# Side-chain swaps in a minibinder for Shewanella DmsG

A loop proline marks this site on DmsG, the surface-localized dimethyl sulfoxide reductase chaperone from Shewanella. A 67-residue minibinder meets that loop and the neighboring helical surface with two helices of its own. All structures and outcomes described here are model predictions, and none is an experimental measurement.

Target sequence: MKKINLTTLNELKAISNVLHSVLMIYPEAELLNQLKEQHLAKDWPRLTNSKRESQALDELSRFLKQWSDNNDELIKLKLDYGTVFYGPNTPKATPWGSTYLSPSQLLNDSSTIELKYFYAKHGINVKAESNEPIDHIGLIMAVINFLLEKMIENPSIDDYRLILTELLETHFLPWGNRCLQLAYENSESDYYKGFSNLGLEFFEFLIKAFNLQVKIRSIYR

Starting binder: MTELERQLERYFQEMAEYYIEQADDLDDEEEIERQFQMALDHWRLVVGDDVDEDEVRRRFDEVLAER

Here is the predicted structure of the unmutated complex.
């Protein structure tokens, strides 16, 4: 297998960290200010140079240009997050894997148990600041970030790449694309539309860069 | 009323209804208080920590009374 260079690994790690921050919780002014100040849309690593990547960066640039640390604008974005990812009603793009992978669409299903076993087998301890199930897309971005960091720190050890491959092929990508497709379709803000498309480009790049054979699963959402 | 204010009013109504529906017994004052505290915490995620708790309680009680 062709090795992925260090520059690319660092770019993927940075992207996974941003996606973790964006998808895990309601938006916060501090994050939005940081993304604006750091020129995130301009400096985002170009993974694919696809039309979807360019569209996503245009959407995000448009949002960040207009962002002014205004509380009403923050609340509007929070309502968008709630509709798409959190509730109080069923989210339009539920962030939990079991809701896609089970006919019942319930939380904490057999796929969640399989993921718990997989993490335990490999000594992965998922830290949650909330009571979110471990198959929350935001938590999976944190695990991707962790595994990429371990690959960067341990370039002669192939184990972390194999663990990441199994996570992506078996536990996440069977449903992860559908989640962000729904998020793109149902979000109102350029912020969540942009990050949904950037997340989809990230997943496509991971498939190609790691030569992934994503398992085909029935999807019930 | 602005569109944002209308959206927030709908969101509060739906949120309060959700937590009230989680209660096993609407006459159980301790259960209702637990659901109120969860609704209040949820509302803070949306509008911020600096909320008027007495107003939130009055609005929650209005939704409860509709049952």
């Amino acid at each position: 297998m062709k090795k992925i260079n260090l520059t690319t690994l660092n770019e993927l790690k940075a992207i996974s960290n941003v996606l973790h921050s964006v998808l895990m919780i309601y938006p916060e002014a501090e994050l939005l200010n940081q993304l604006k100040e750091q020129h995130l849309a301009k400096d985002w690593p170009r993974l694919t140079n696809s039309k979807r990547e360019s569209q996503a960066l245009d959407e995000l640039s448009r949002f960040l240009k207009q962002w002014s640390d205004n509380n009403d604008e923050l609340i509007k974005l929070k309502l968008d997050y709630g509709t798409v990812f959190y509730g109080p009603n069923t989210p339009k793009a539920t962030p939990w894997g079991s809701t896609y992978l089970s006919p019942s669409q319930l939380l904490n299903d057999s796929s969640t148990i399989e993921l718990k076993y997989f993490y335990a087998k490999h000594g992965i301890n998922v830290k949650a600041e909330s009571n979110e199930p471990i198959d929350h897309i935001g938590l999976i971005m944190a695990v991707i970030n962790f595994l990429l960091e371990k690959m960067i720190e341990n370039p002669s050890i192939d184990d972390y790449r194999l663990i990441l491959t199994e996570l992506l092929e078996t536990h996440f990508l069977p449903w992860g694309n559908r989640c962000l497709q729904l998020a793109y379709e149902n979000s109102e803000s350029d912020y969540y539309k942009g990050f949904s498309n950037l997340g989809l480009e990230f997943f496509e790049f991971l498939i190609k860069a790691f030569n992934l054979q994503v398992k085909i699963r029935s999807i019930y959402r | 009323m602005t569109e944002l204010e209308r959206q927030l009013e709908r969101y509060f109504q739906e949120m309060a209804e959700y937590y009230i529906e989680q209660a096993d017994d609407l006459d159980d004052e301790e259960e209702i208080e637990r659901q109120f505290q969860m609704a209040l915490d949820h509302w803070r995620l949306v509008v911020g920590d600096d909320v008027d708790e007495d107003e939130v309680r009055r609005r929650f009680d209005e939704v409860l009374a509709e049952r």

The proline is the target's P88. It shares a loop with G87 and N89, while Y26 lies in another loop and D72, I75, K76, K78, L79, G82, T83 and Y86 are helical. Every swap is made in the binder and compared with the running best, initially the starting design.

## Trial 1: H42F and V46E

When H42F and V46E are applied, binding is predicted to weaken greatly. In the starting design, both helix 2 residues meet the target's Y26: V46 rests against it, and H42 hydrogen-bonds to it while touching Y86 and P88. The variant has no reliable pose. Phenylalanine cannot make that hydrogen bond and glutamate puts charge at a nonpolar contact, so either could be responsible.

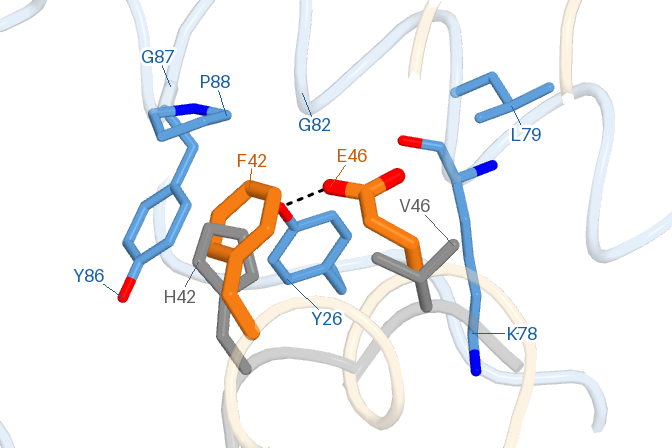
H42F and V46E near target Y26, Y86 and P88, with old side chains in gray, new ones in orange and target residues in blue. In every panel, a dashed line is a polar contact in that particular model; the text goes by what most predictions agree on, which may be fewer bonds.

## Trial 2: L4K and L8Y

What L4K and L8Y do is sharply reduce predicted binding. On helix 1, L4 lies against the target's D72 and K76, and L8 against I75 and L79. With both replaced, the binder cannot be placed with confidence. Lysine adds charge and tyrosine adds bulk where compact hydrocarbon had been, but their effects cannot be separated.

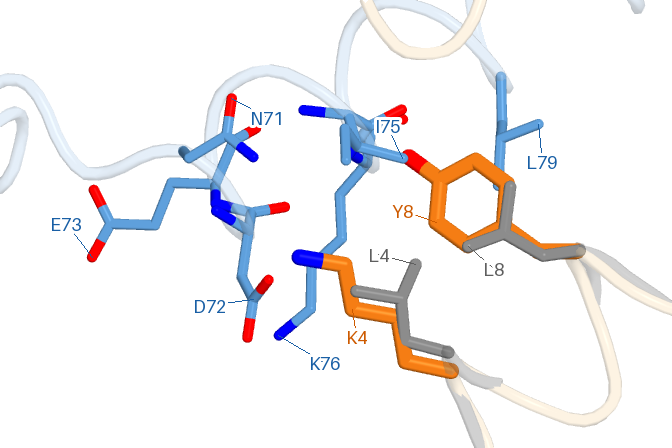
L4K and L8Y laid onto the earlier design's pose, near target D72, I75, K76 and L79.

## Trial 3: Y11W and E14M

Once Y11W and E14M are in the sequence, affinity is expected to be higher, and this variant becomes the running best. On helix 1, W11 keeps the tyrosine's contacts with target L79 and P88 but gives up its hydrogen bonds to Y26 and the G87 backbone. M14 trades the glutamate's hydrogen bond to N89 for close contact with P88 and N89. Elsewhere, the binder's H42 settles against Y26, and V46 gains a backbone hydrogen bond to K78. Broader nonpolar coverage around the proline may outweigh the lost bonds, although the credit belongs to the pair.

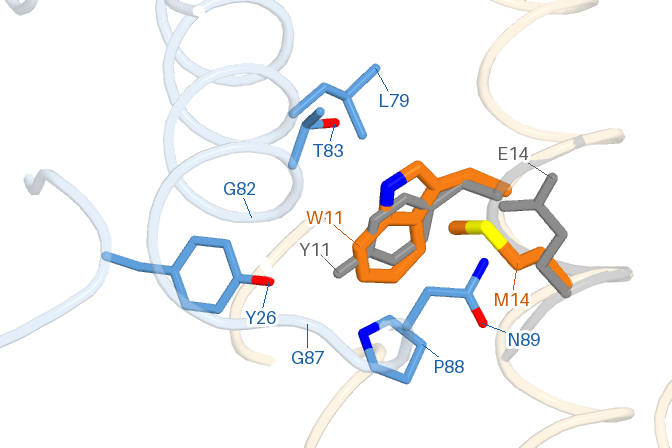
Y11W and E14M with target Y26, L79, G87, P88 and N89.

## Trial 4: L8E

Regarding the target, the L8E variant is modelled as a far worse binder than the running best. The binder's L8 had covered target I75 and L79, and no dependable pose remains after this single swap. Those hydrocarbon side chains offer a carboxylate nothing in return for the water it would shed, which likely explains the loss.

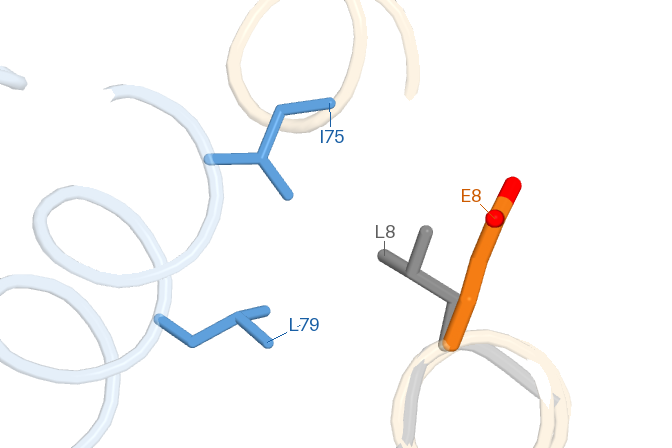
L8E laid onto the earlier design's pose, beside target I75 and L79.

## Trial 5: M14G, L45E and V47Y

The combined M14G, L45E and V47Y change hurts predicted binding severely. Lacking a side chain, G14 only grazes target P88 and N89, and glycine may also destabilize helix 1. On helix 2, E45 keeps the contact with Y26 and the backbone hydrogen bond to K78 but loses Y86. V47 had just brushed I75, and Y47 finds no consistent partner.

The binder's M15 now reaches Y86 and G87, Y18 shifts from P88 to N89, H42 leaves P88, and V46 loses its bond to K78. No single swap can be blamed for this rearrangement.

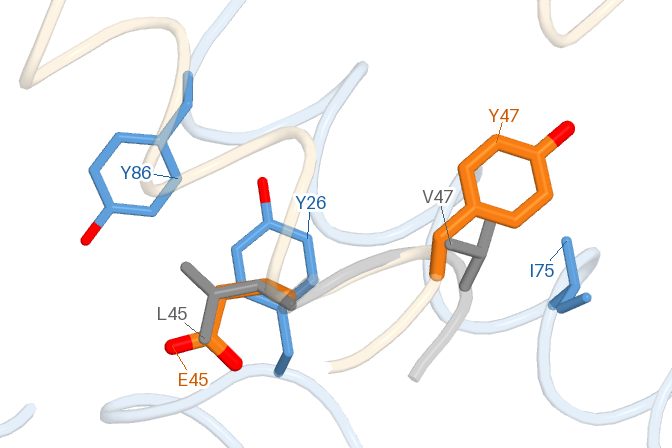
L45E and V47Y with target Y26, I75 and Y86.

## Trial 6: L45R

For L45R, the computed call is much worse. Like glutamate, arginine retains target Y26 and the backbone bond to K78 while losing Y86. The binder's H42 also slips off P88. A backbone bond needs no particular side chain, so the result suggests that leucine's nonpolar shape is what suits this spot beside the tyrosines.

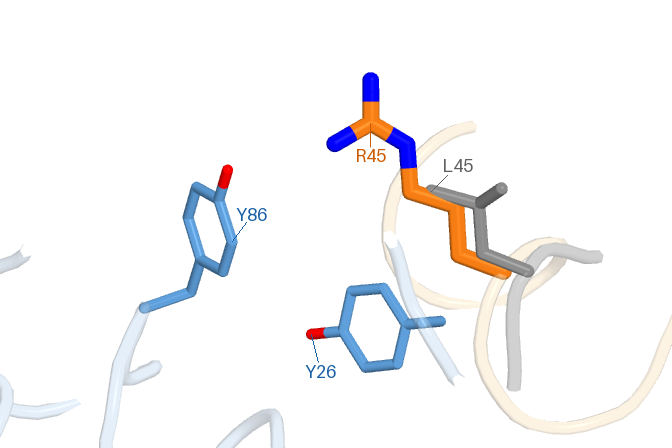
L45R with target Y26 and Y86.

## Trial 7: Y18Q

When Y18Q is applied, predicted binding stays about the same, and the running best keeps Y18. Both tyrosine and glutamine touch the target's P88 from helix 1, so this contact apparently does not require an aromatic ring.

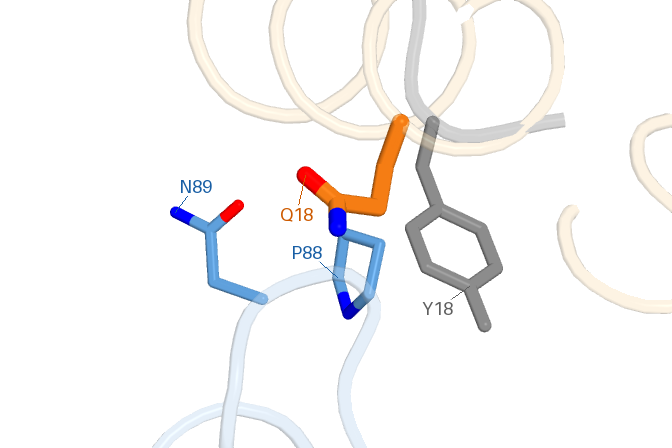
Y18Q beside target P88 and N89.

## Trial 8: L8E, M14K and Y19F

Together, L8E, M14K and Y19F cut modelled binding drastically. Before these helix 1 swaps, L8 meets target I75 and L79, M14 meets P88 and N89, and Y19 has no stable contact. Afterward, the pose is uncertain. L8E has a similar effect alone, so the trial says little about the other two swaps.

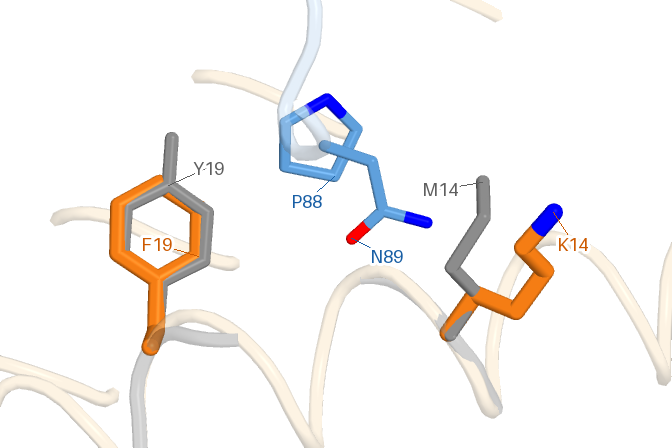
M14K and Y19F laid onto the earlier design's pose, near target P88 and N89.

## Trial 9: W11Y, L45E and V46I

Once W11Y, L45E and V46I are in place, expected affinity is lower. Y11 restores the hydrogen bonds to target Y26 and the G87 backbone while still touching L79 and P88. E45 again loses Y86, and I46 stays against Y26 without valine's backbone bond to K78. The restored bonds do not offset the combined cost. Charge at position 45 is a plausible contributor, given the result for L45R.

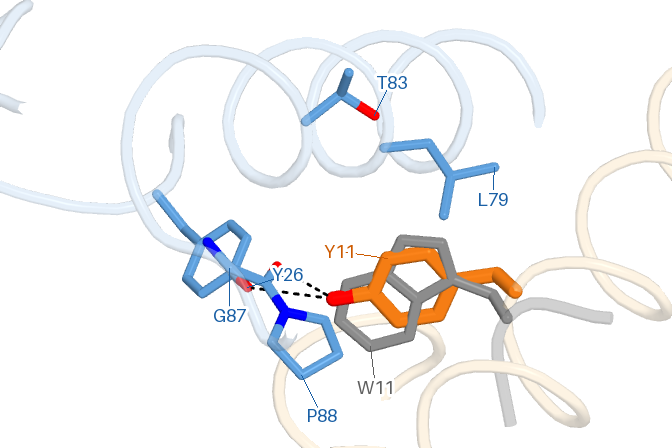
W11Y with target Y26, L79, G87 and P88.

## Trial 10: L4T, H42I and V46Y

The L4T, H42I and V46Y variant is predicted to bind far less well than the running best, and no credible pose emerges. Threonine shortens a side chain that had reached target D72 and I75. Isoleucine cannot reproduce the histidine's hydrogen bond to Y26, and tyrosine may crowd the space valine occupied by Y26 and K78. Any of these could contribute.

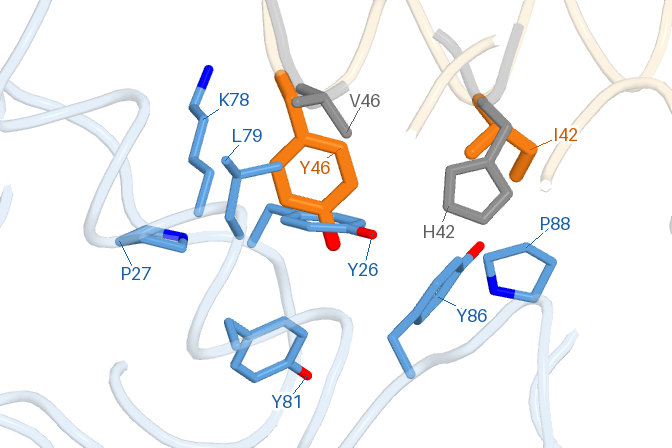
H42I and V46Y laid onto the earlier design's pose, near target Y26, K78, Y86 and P88.

## Trial 11: V46L

The V46L change hurts binding in the model. Leucine reaches target K78 and L79 but loses both Y26 and the backbone bond to K78, while the binder's Q7 picks up L79. Since both side chains are nonpolar, shape is the likely cause: leucine branches farther from the backbone and may fit poorly against Y26.

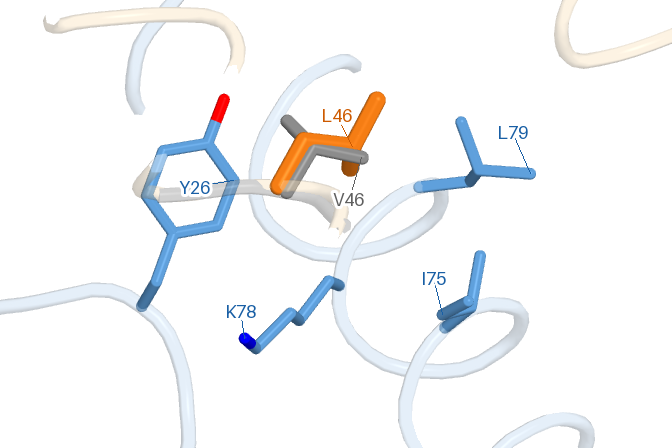
V46L among target Y26, K78 and L79.

## Trial 12: L4H and H42R

For L4H with H42R, the predicted call is far worse. L4 had touched target D72 and I75, and H42 had sat among Y26, Y86 and P88, hydrogen-bonded to Y26. The variant's placement is unreliable. Arginine can donate hydrogen bonds but may be too long to stand in for histidine, although the more polar residue at position 4 could equally be at fault.

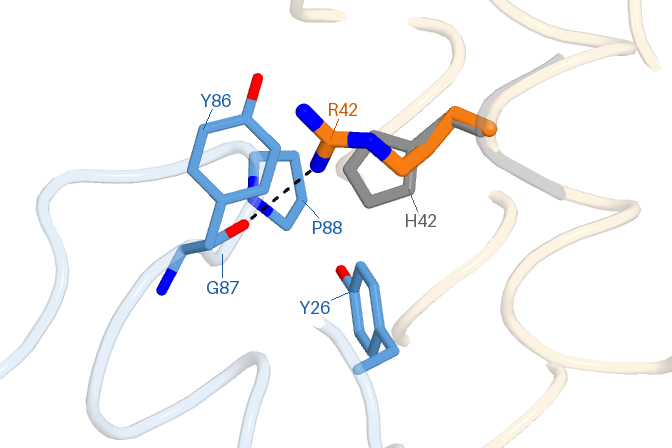
H42R with target Y26, Y86 and P88.

## Trial 13: V46I

When V46I is applied alone, binding is predicted to strengthen, giving a new running best. Isoleucine keeps target Y26 and adds contact with K78 and L79, though the backbone bond to K78 disappears. It branches next to the backbone, like valine, and its extra carbon seems to provide leucine's reach without sacrificing Y26. The decline in trial 9 therefore probably comes from the accompanying swaps.

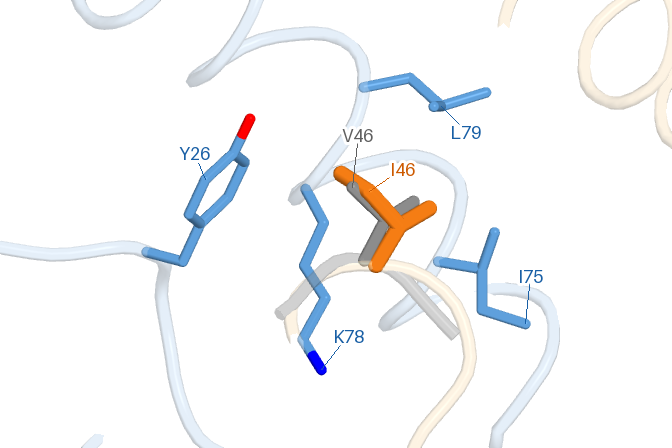
V46I among target Y26, K78 and L79.

## Trial 14: L8E, W11Y and Y18R

What L8E, W11Y and Y18R do is greatly reduce expected binding. E8 still touches target I75 but loses L79. Y11 keeps the tryptophan's contacts with L79, G82, G87 and P88 and hydrogen-bonds to Y26 and the G87 backbone. R18 stays against P88 and bonds to its backbone. These added bonds fail to compensate, and L8E is the leading suspect because it is damaging alone.

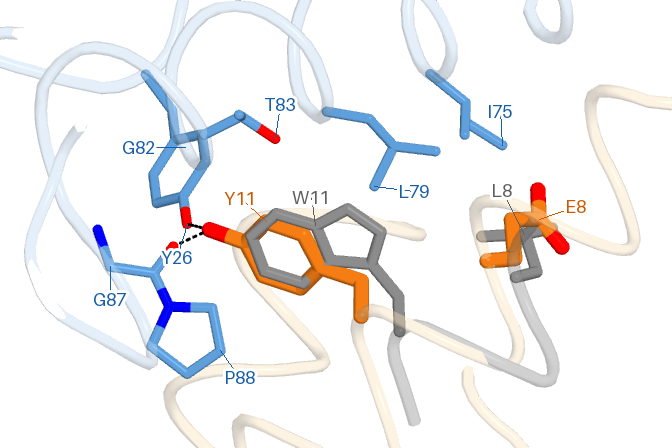
W11Y and L8E with target Y26, I75, L79, G87 and P88.

## Trial 15: Y18R, Q35N and A39V

Once Y18R, Q35N and A39V are introduced, computed affinity is higher, and all three are carried forward. R18 keeps target P88 and extends to N89, forming a hydrogen bond with it. Meanwhile, the binder's W11 loses G87 and H42 loses P88. Positions 35 and 39 on helix 2 make no lasting target contact before or after. Arginine's long stem and polar tip offer a plausible explanation for the gain, but indirect effects of the other swaps cannot be excluded.

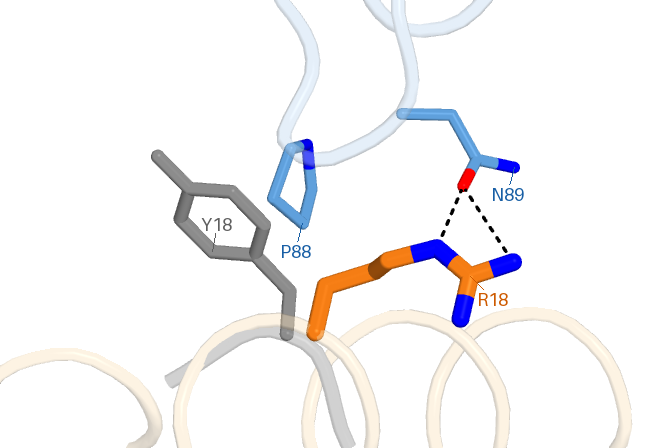
Y18R beside target P88 and N89.

## The final design

The trial 15 variant is the overall best, carrying Y11W, E14M, Y18R, Q35N, A39V and V46I. It is predicted to bind far better than the starting design, with a confidently modelled interface.

Final binder: MTELERQLERWFQMMAERYIEQADDLDDEEEIERNFQMVLDHWRLIVGDDVDEDEVRRRFDEVLAER

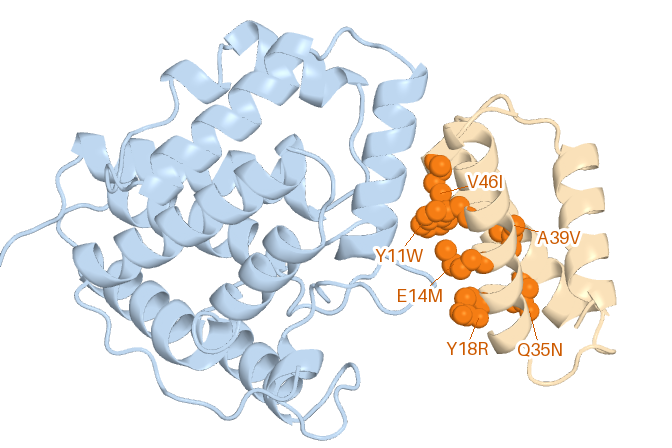
The whole final complex, with the target in pale blue, the binder in pale orange and side chains that differ from the start as orange spheres.

## What DmsG wants from a binder

On helix 1, the predictions favor leucine at position 8 against target I75 and L79, and broad coverage of P88 by the binder's W11, M14, M15, R18 and Y19. W11 and M14 are supported as a pair. Position 18 tolerates polar side chains, and arginine there can reach N89.

On helix 2, they favor nonpolar residues around the target's Y26: leucine at 45 and isoleucine at 46, which also reaches L79. The binder's H42, hydrogen-bonded to Y26, and L4, against D72 and K76, are prudent to keep, although neither is ever swapped alone.

The predictions argue against glutamate at position 8, charge at 45 and leucine at 46. Extra hydrogen bonds do not appear to repay the loss of a well-fitted nonpolar contact.